An exposed arginine, held by both chains of the starting antibody Fv, was the most distinctive residue of the site, a largely β-sheet surface on an ACT domain-containing protein from Nitrososphaerota. All structures and binding outcomes here were computed, with no affinity measurements behind them.

Target sequence: MSRRRLLVRLSNSYEAVLKLLLFAKQGRISLRELHLKSDDDEISAEMVVEAPPEKVDWFVKKASGSPIVIECRSLE

Starting Fv: VH: EVQLVESGGGLVQPGGSLKLSCAASGFTIIVKYIHWVRQASGKGLEWVGRILSKSNNYATAYAASMRGRLTISRDDSKNTAFLQMNSLKSDDTAMYYCVIRNNDTLSQWGQGTLVTVSS VL: DIVMTQSPLSLSVTPGEPASISCRSSQSLELFPNVDMLEWYLQKPGQSPQPLIYLASSRASGVPDRFSGSGSGTDFTLKIIRVEAEDAGTYYCMQTLKKRHTFGQGTRLEIK

Backbone model:
């Protein structure tokens, strides 16, 4: 188990946020914090998660492959 | 090999119009964000605008200095982006770069195409 | 728009010596706590720009570890531990906090 911060940029839609959360649920990622900010075009998200490193890596890859996710990256 | 090639630059009179093209090869642009950046001779870089992907409804944003005079568009089937410039002024004279943003940075730059606005 | 101001505008450095370039923004670039939307780019003579740093301190792919970025809020620094001849060119900071991005005016690095 490790605590990781993720930066995610999404399309500005409810569906984008819902799919992001669905990916986290599917990966059994423990979501500790979720902060969202939006402008007209995009939603920026900070996610603080707890999960084994391999599950976090899976989540980042899953989100990054989705067309509604502009970027998803682990912060250090 | 991944490349971006700009074309359509040249000499144009003040008040004129010009359309630049950015052709991508070695990858597809359909999920990519495309930016335009310009640089006047001997000067710094100036971000001009960008167009998002189809999944973001091709949303555009433009620099304040270019407001109302630019249209950025793309044709994903031709793997090409465009910059339409209208009402050109002498201070629009610059090298224009087409740039792909990856997740982190403006990562892939073309060689640029020169636009000269002169009477 | 966010105004980005670099200093110095020009510097000349002997190979092997350190270099430091400052970038200040007219408003905070902090999107989330300790997440600052600041990037650094290098344009070598006769070339298109290339990325160096993103998120203020993260090195882009393939960038040597002699380059480091630091700072937060409105004050940022790019450092080169030991300058090499290939580092010559103009360095730019750019904010990506707003959808309308803005560059600093550039810092010319010359190698003695």

Numbering is sequential along each chain. Antibody residues are marked heavy or light, and all others belong to the target. The parent sequence in each round was the best design up to that point.

In round 1, the light F32Y, N34Y and Y54Q variant's predicted affinity decreased. Light Phe32 had nestled among Leu7, His35, Lys37, Ser44, Ala45 and Glu46, light Asn34 had grazed Arg5, and light Tyr54 had hydrogen-bonded to Arg73. The variant could not be placed reliably, leaving the responsible edit unknown.

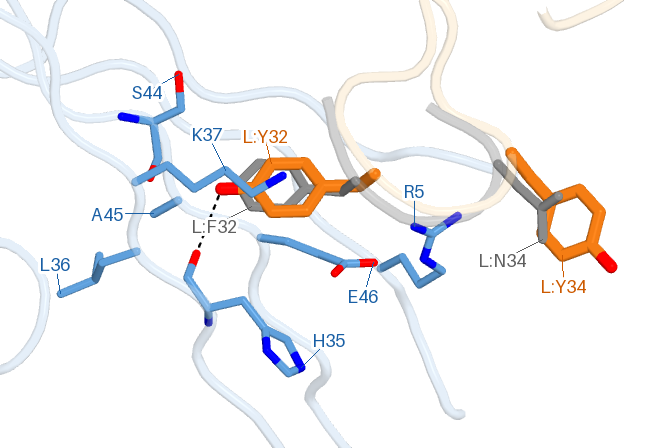
Light F32Y and N34Y near Arg5, His35 and Glu46, with old side chains gray, new ones orange and target residues blue. Throughout, dashed lines are the polar contacts of just the one model drawn; some don't hold up in repeat predictions, and the text doesn't count them.

In round 2, the heavy Y33W and A59S variant was predicted to bind about as well as the parent sequence. The larger ring at heavy 33 reached Glu71 as well as Ile70, while heavy Ser59 lost the alanine's contact with Asp41. The pose shifted, breaking the salt bridge from heavy Arg50 to Asp41. Gains and losses may have cancelled, and as with any tie, the edits were not kept.

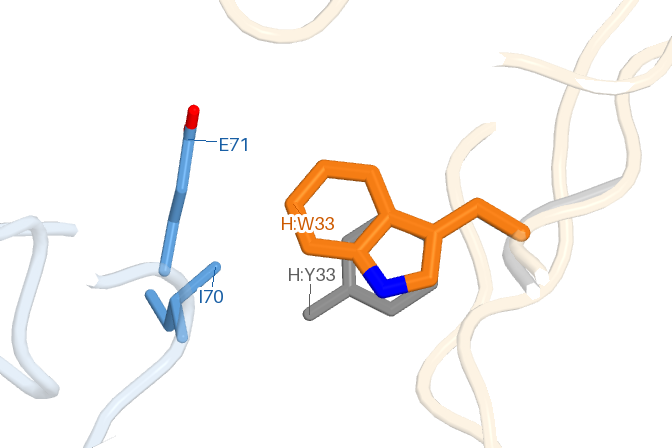
Heavy Y33W near Ile70 and Glu71, with the old binder laid onto the new pose.

In round 3, the modelled interaction with the light P33E variant was essentially unaffected. Both proline and glutamate hydrogen-bonded to Arg5 through their backbone, which probably made the side chain unimportant.

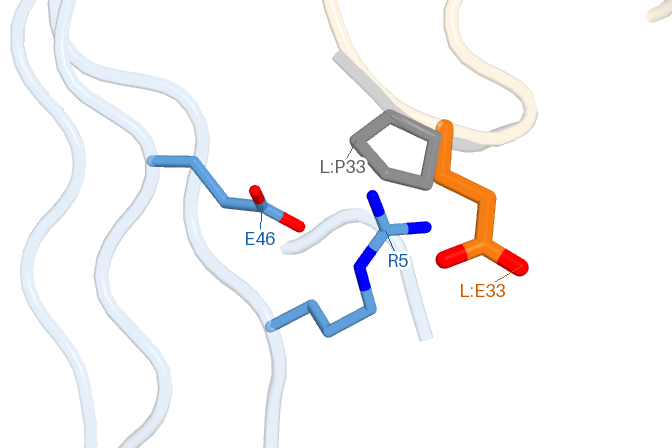
Light P33E near Arg5 and Glu46.

In round 4, the light F32P and N34D variant's computed affinity fell sharply, and no dependable pose emerged. Proline removed the broadly packed ring at light 32 and may have distorted the loop, although its effect could not be separated from the aspartate's.

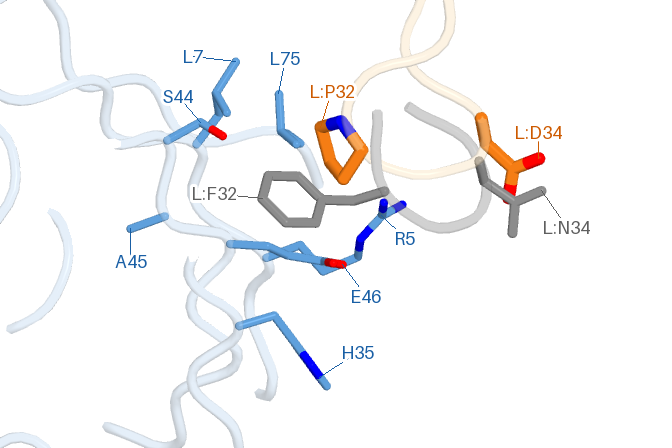
Light F32P and N34D near Arg5, Leu7 and His35.

In round 5, the light F32I and L55T variant was a far worse predicted binder than the parent sequence. Both original side chains had touched Leu7, and light Leu55 also lay against Arg73. Smaller, β-branched replacements plausibly covered this surface poorly, but there was no reliable pose to confirm it.

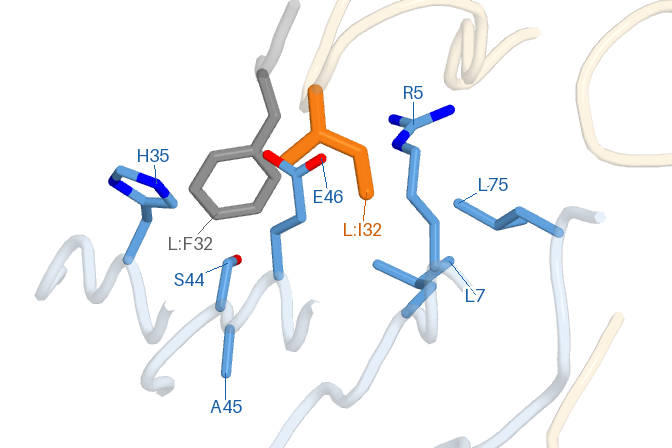
Light F32I near Leu7, His35 and Glu46.

In round 6, with heavy Y33E and K54N plus light E30L, the predicted interaction was about unchanged. Heavy Glu33 traded packing against Ile70 for a salt bridge to Arg9, a gain perhaps offset by repulsion from Glu42. Heavy 54 still made no lasting contact, and light Leu30 only brushed Lys37.

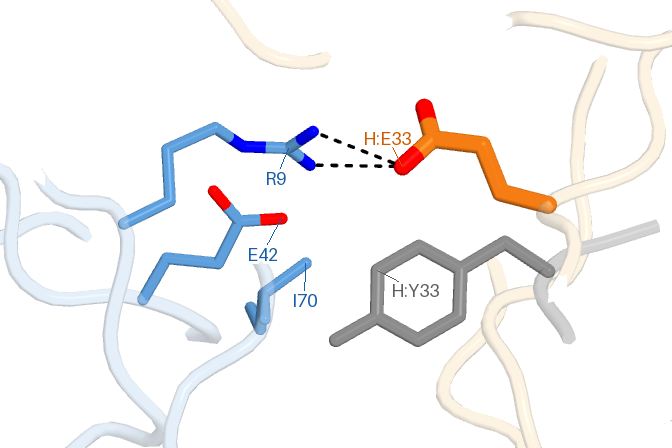
Heavy Y33E near Arg9, Glu42 and Ile70.

In round 7, heavy R50T and A59R with light L31G greatly decreased the expected affinity. Heavy Arg50 and Ala59 had both met Asp41, while light Leu31 had rested on Ser44 and bonded to Lys37 through its backbone. Glycine may have loosened the loop carrying light Phe32, but the variant's placement was too uncertain to tell.

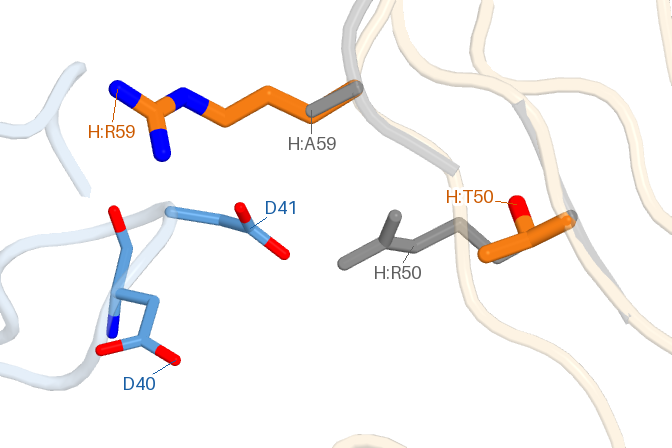
Heavy A59R and R50T near Asp40 and Asp41, with the variant laid onto the earlier design's pose.

In round 8, the light P33T and Y54E variant was modelled as about as good a binder as the parent sequence. Light Thr33 kept the backbone bond to Arg5. Light Glu54 still lay against Arg73 and replaced the tyrosine's hydrogen bond with a salt bridge, apparently an even exchange.

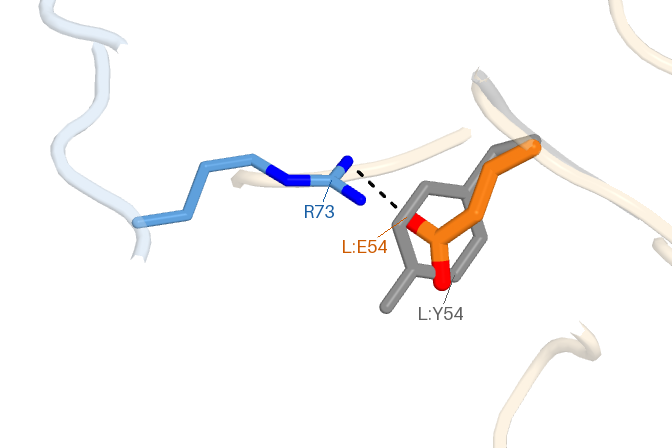
Light Y54E beside Arg73.

In round 9, the predicted interaction with the heavy N102A and light T96Y variant benefited, and both edits were carried forward. The contacts did not explain the gain: before and after, heavy 102 had no steady partner on the target and light 96 only skimmed Arg9.

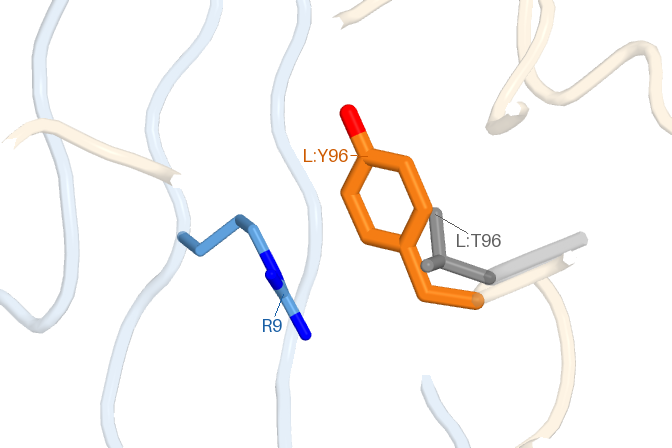
Light T96Y beside Arg9.

In round 10, the heavy Y33I and R50K variant's predicted affinity was maintained. Heavy Ile33 leaned on Glu71 instead of Ile70, and heavy Lys50 gave up the salt bridge to Asp41. In the shifted pose, heavy Leu52 reached Ile70 and heavy Arg101 paired with Glu71, possibly compensating. The parent sequence was retained.

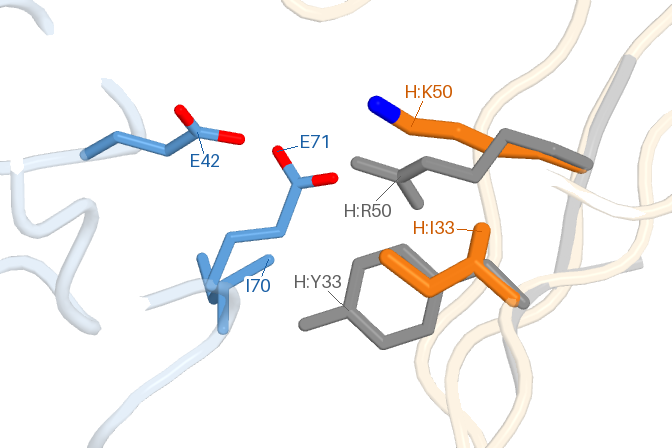
Heavy Y33I and R50K near Glu42, Ile70 and Glu71, with the old binder laid onto the new pose.

In round 11, the heavy D104W variant was a far better predicted binder than the parent sequence and replaced it. The aspartate, in CDR-H3, had formed a salt bridge with Arg73 but sat close to the like charge of Glu71. Tryptophan spread across Leu7, Arg9, Glu71, Cys72 and Arg73, and its backbone hydrogen-bonded to Glu71. Light Tyr96 also settled against Arg9. This single edit suggested that covering the sheet, including the aliphatic stems of its charged residues, and relieving the repulsion outweighed the lost ion pair.

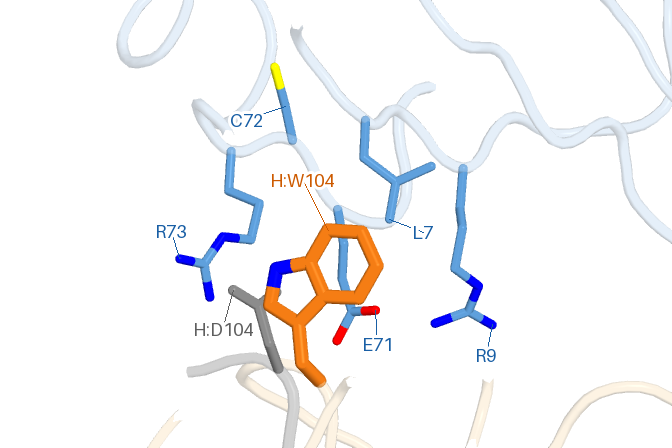
Heavy D104W near Leu7, Arg9, Glu71, Cys72 and Arg73.

In round 12, with heavy L52I and W104R plus light Y96K, the modelled interaction suffered severely. Heavy Arg104 kept only the packing against Arg73, which shares its charge. Light Lys96 left Arg9 to pair with Glu71 but also approached Arg73, and heavy Ile52 lost the leucine's contact with Asp41. Reduced packing and crowded positive charge probably both contributed.

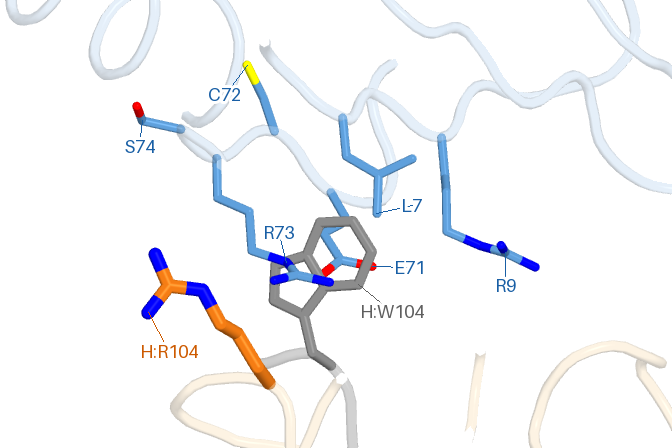
Heavy W104R near Leu7, Arg9, Glu71 and Arg73.

In round 13, heavy Y33R with light L31D and P33I decreased the computed affinity steeply, leaving no trustworthy pose. Heavy Tyr33 had lain against Glu42 and Ile70, and light Leu31 against Ser44. Their charged replacements were likelier causes than the edit at light 33, a position that had tolerated change, but none was tested alone.

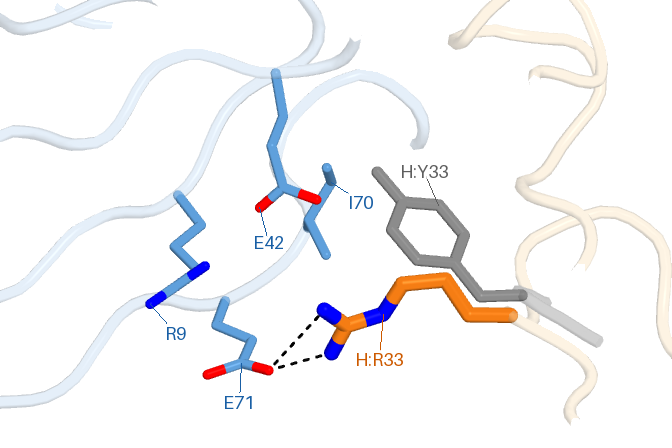
Heavy Y33R near Arg9, Glu42 and Ile70.

In round 14, the variant with heavy V31R and R101D plus light Y96S was predicted to bind better than the parent sequence, and all three edits were kept. Heavy Val31 had scarcely reached Pro67, whereas the long arginine hydrogen-bonded to the backbones of Ser64, Ser66 and Val69, around the end of a helix. Heavy Asp101 turned a like-charge encounter with Arg9 into a salt bridge, while light Ser96 withdrew from Arg9. Both heavy edits suited their surroundings, although the credit could not be divided.

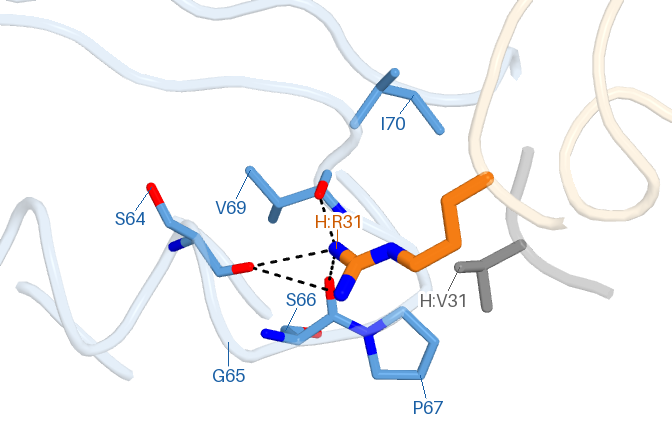
Heavy V31R near Ser64, Ser66, Pro67 and Val69.

In round 15, the predicted interaction with the heavy N56L, A102T and W104Q variant suffered greatly. Heavy Gln104 touched Leu7 and hydrogen-bonded to Arg9 but abandoned Val8, Glu71, Cys72 and Arg73. Heavy Leu56 extended its packing from Ser11 to Glu42 and Ile70, and heavy 102 stayed marginal to Glu71. Losing the indole's coverage was the likeliest cause.

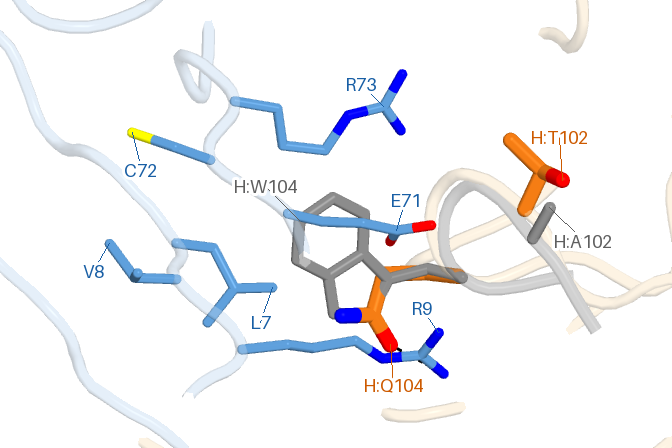
Heavy W104Q and A102T near Leu7, Arg9, Glu71 and Arg73.

In round 16, the light L31K, F32L and P33L variant's expected affinity decreased. Light Lys31 added a hydrogen bond to Ser44, and light Leu33 added a backbone bond to Glu46 and packing against His35. Light Leu32, however, no longer reached Leu7 or Lys37, and the additions seemingly did not make up for the missing ring.

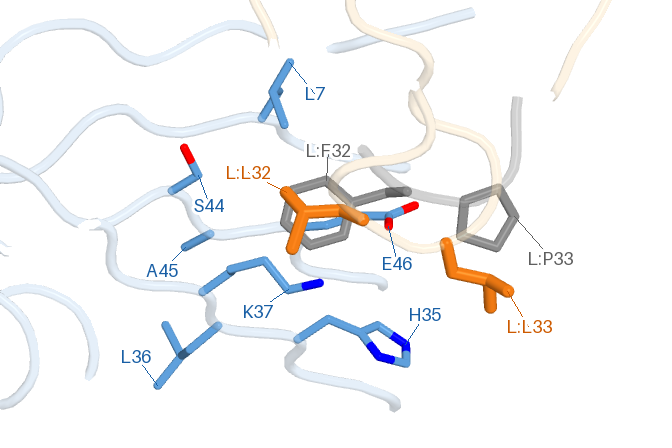
Light F32L and P33L near Leu7, His35, Lys37 and Glu46.

The best design overall came from round 14 and was predicted to bind far better than the start. It carried heavy V31R, R101D, N102A and D104W, together with light T96S.

Final Fv: VH: EVQLVESGGGLVQPGGSLKLSCAASGFTIIRKYIHWVRQASGKGLEWVGRILSKSNNYATAYAASMRGRLTISRDDSKNTAFLQMNSLKSDDTAMYYCVIDANWTLSQWGQGTLVTVSS VL: DIVMTQSPLSLSVTPGEPASISCRSSQSLELFPNVDMLEWYLQKPGQSPQPLIYLASSRASGVPDRFSGSGSGTDFTLKIIRVEAEDAGTYYCMQSLKKRHTFGQGTRLEIK

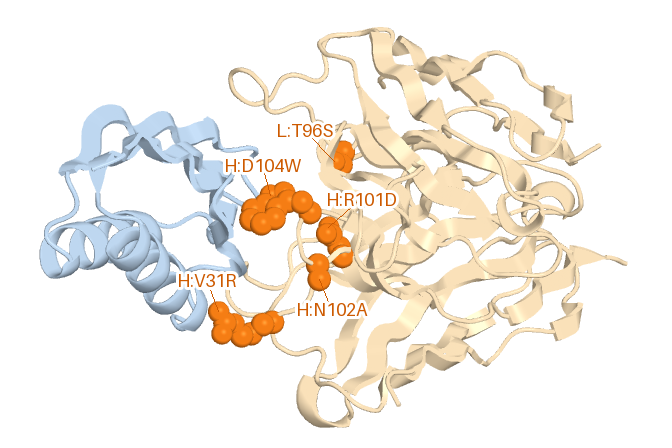
The final complex, with the target pale blue, the binder pale orange and side chains that differ from the start as orange spheres.

The predictions favored two aromatic anchors on the sheet, both reaching Leu7: tryptophan at heavy 104, spanning Arg9 and Glu71 to Arg73, and phenylalanine at light 32, between His35 and Ser44 to Glu46. Only the tryptophan's benefit was isolated, but every variant lacking the phenylalanine fared worse. Around these anchors, the favored combination had arginine at heavy 31 to bond with exposed backbone, aspartate at heavy 101 facing Arg9, and leucine retained at light 31. Light 33, which bonded through its backbone, was permissive, light 54 accepted tyrosine or glutamate against Arg73, and the salt bridge from heavy Arg50 appeared replaceable. The predictions argued against smaller or nonaromatic side chains at either anchor, added positive charge near Arg9 or Arg73, and trading broad packing for an extra polar contact.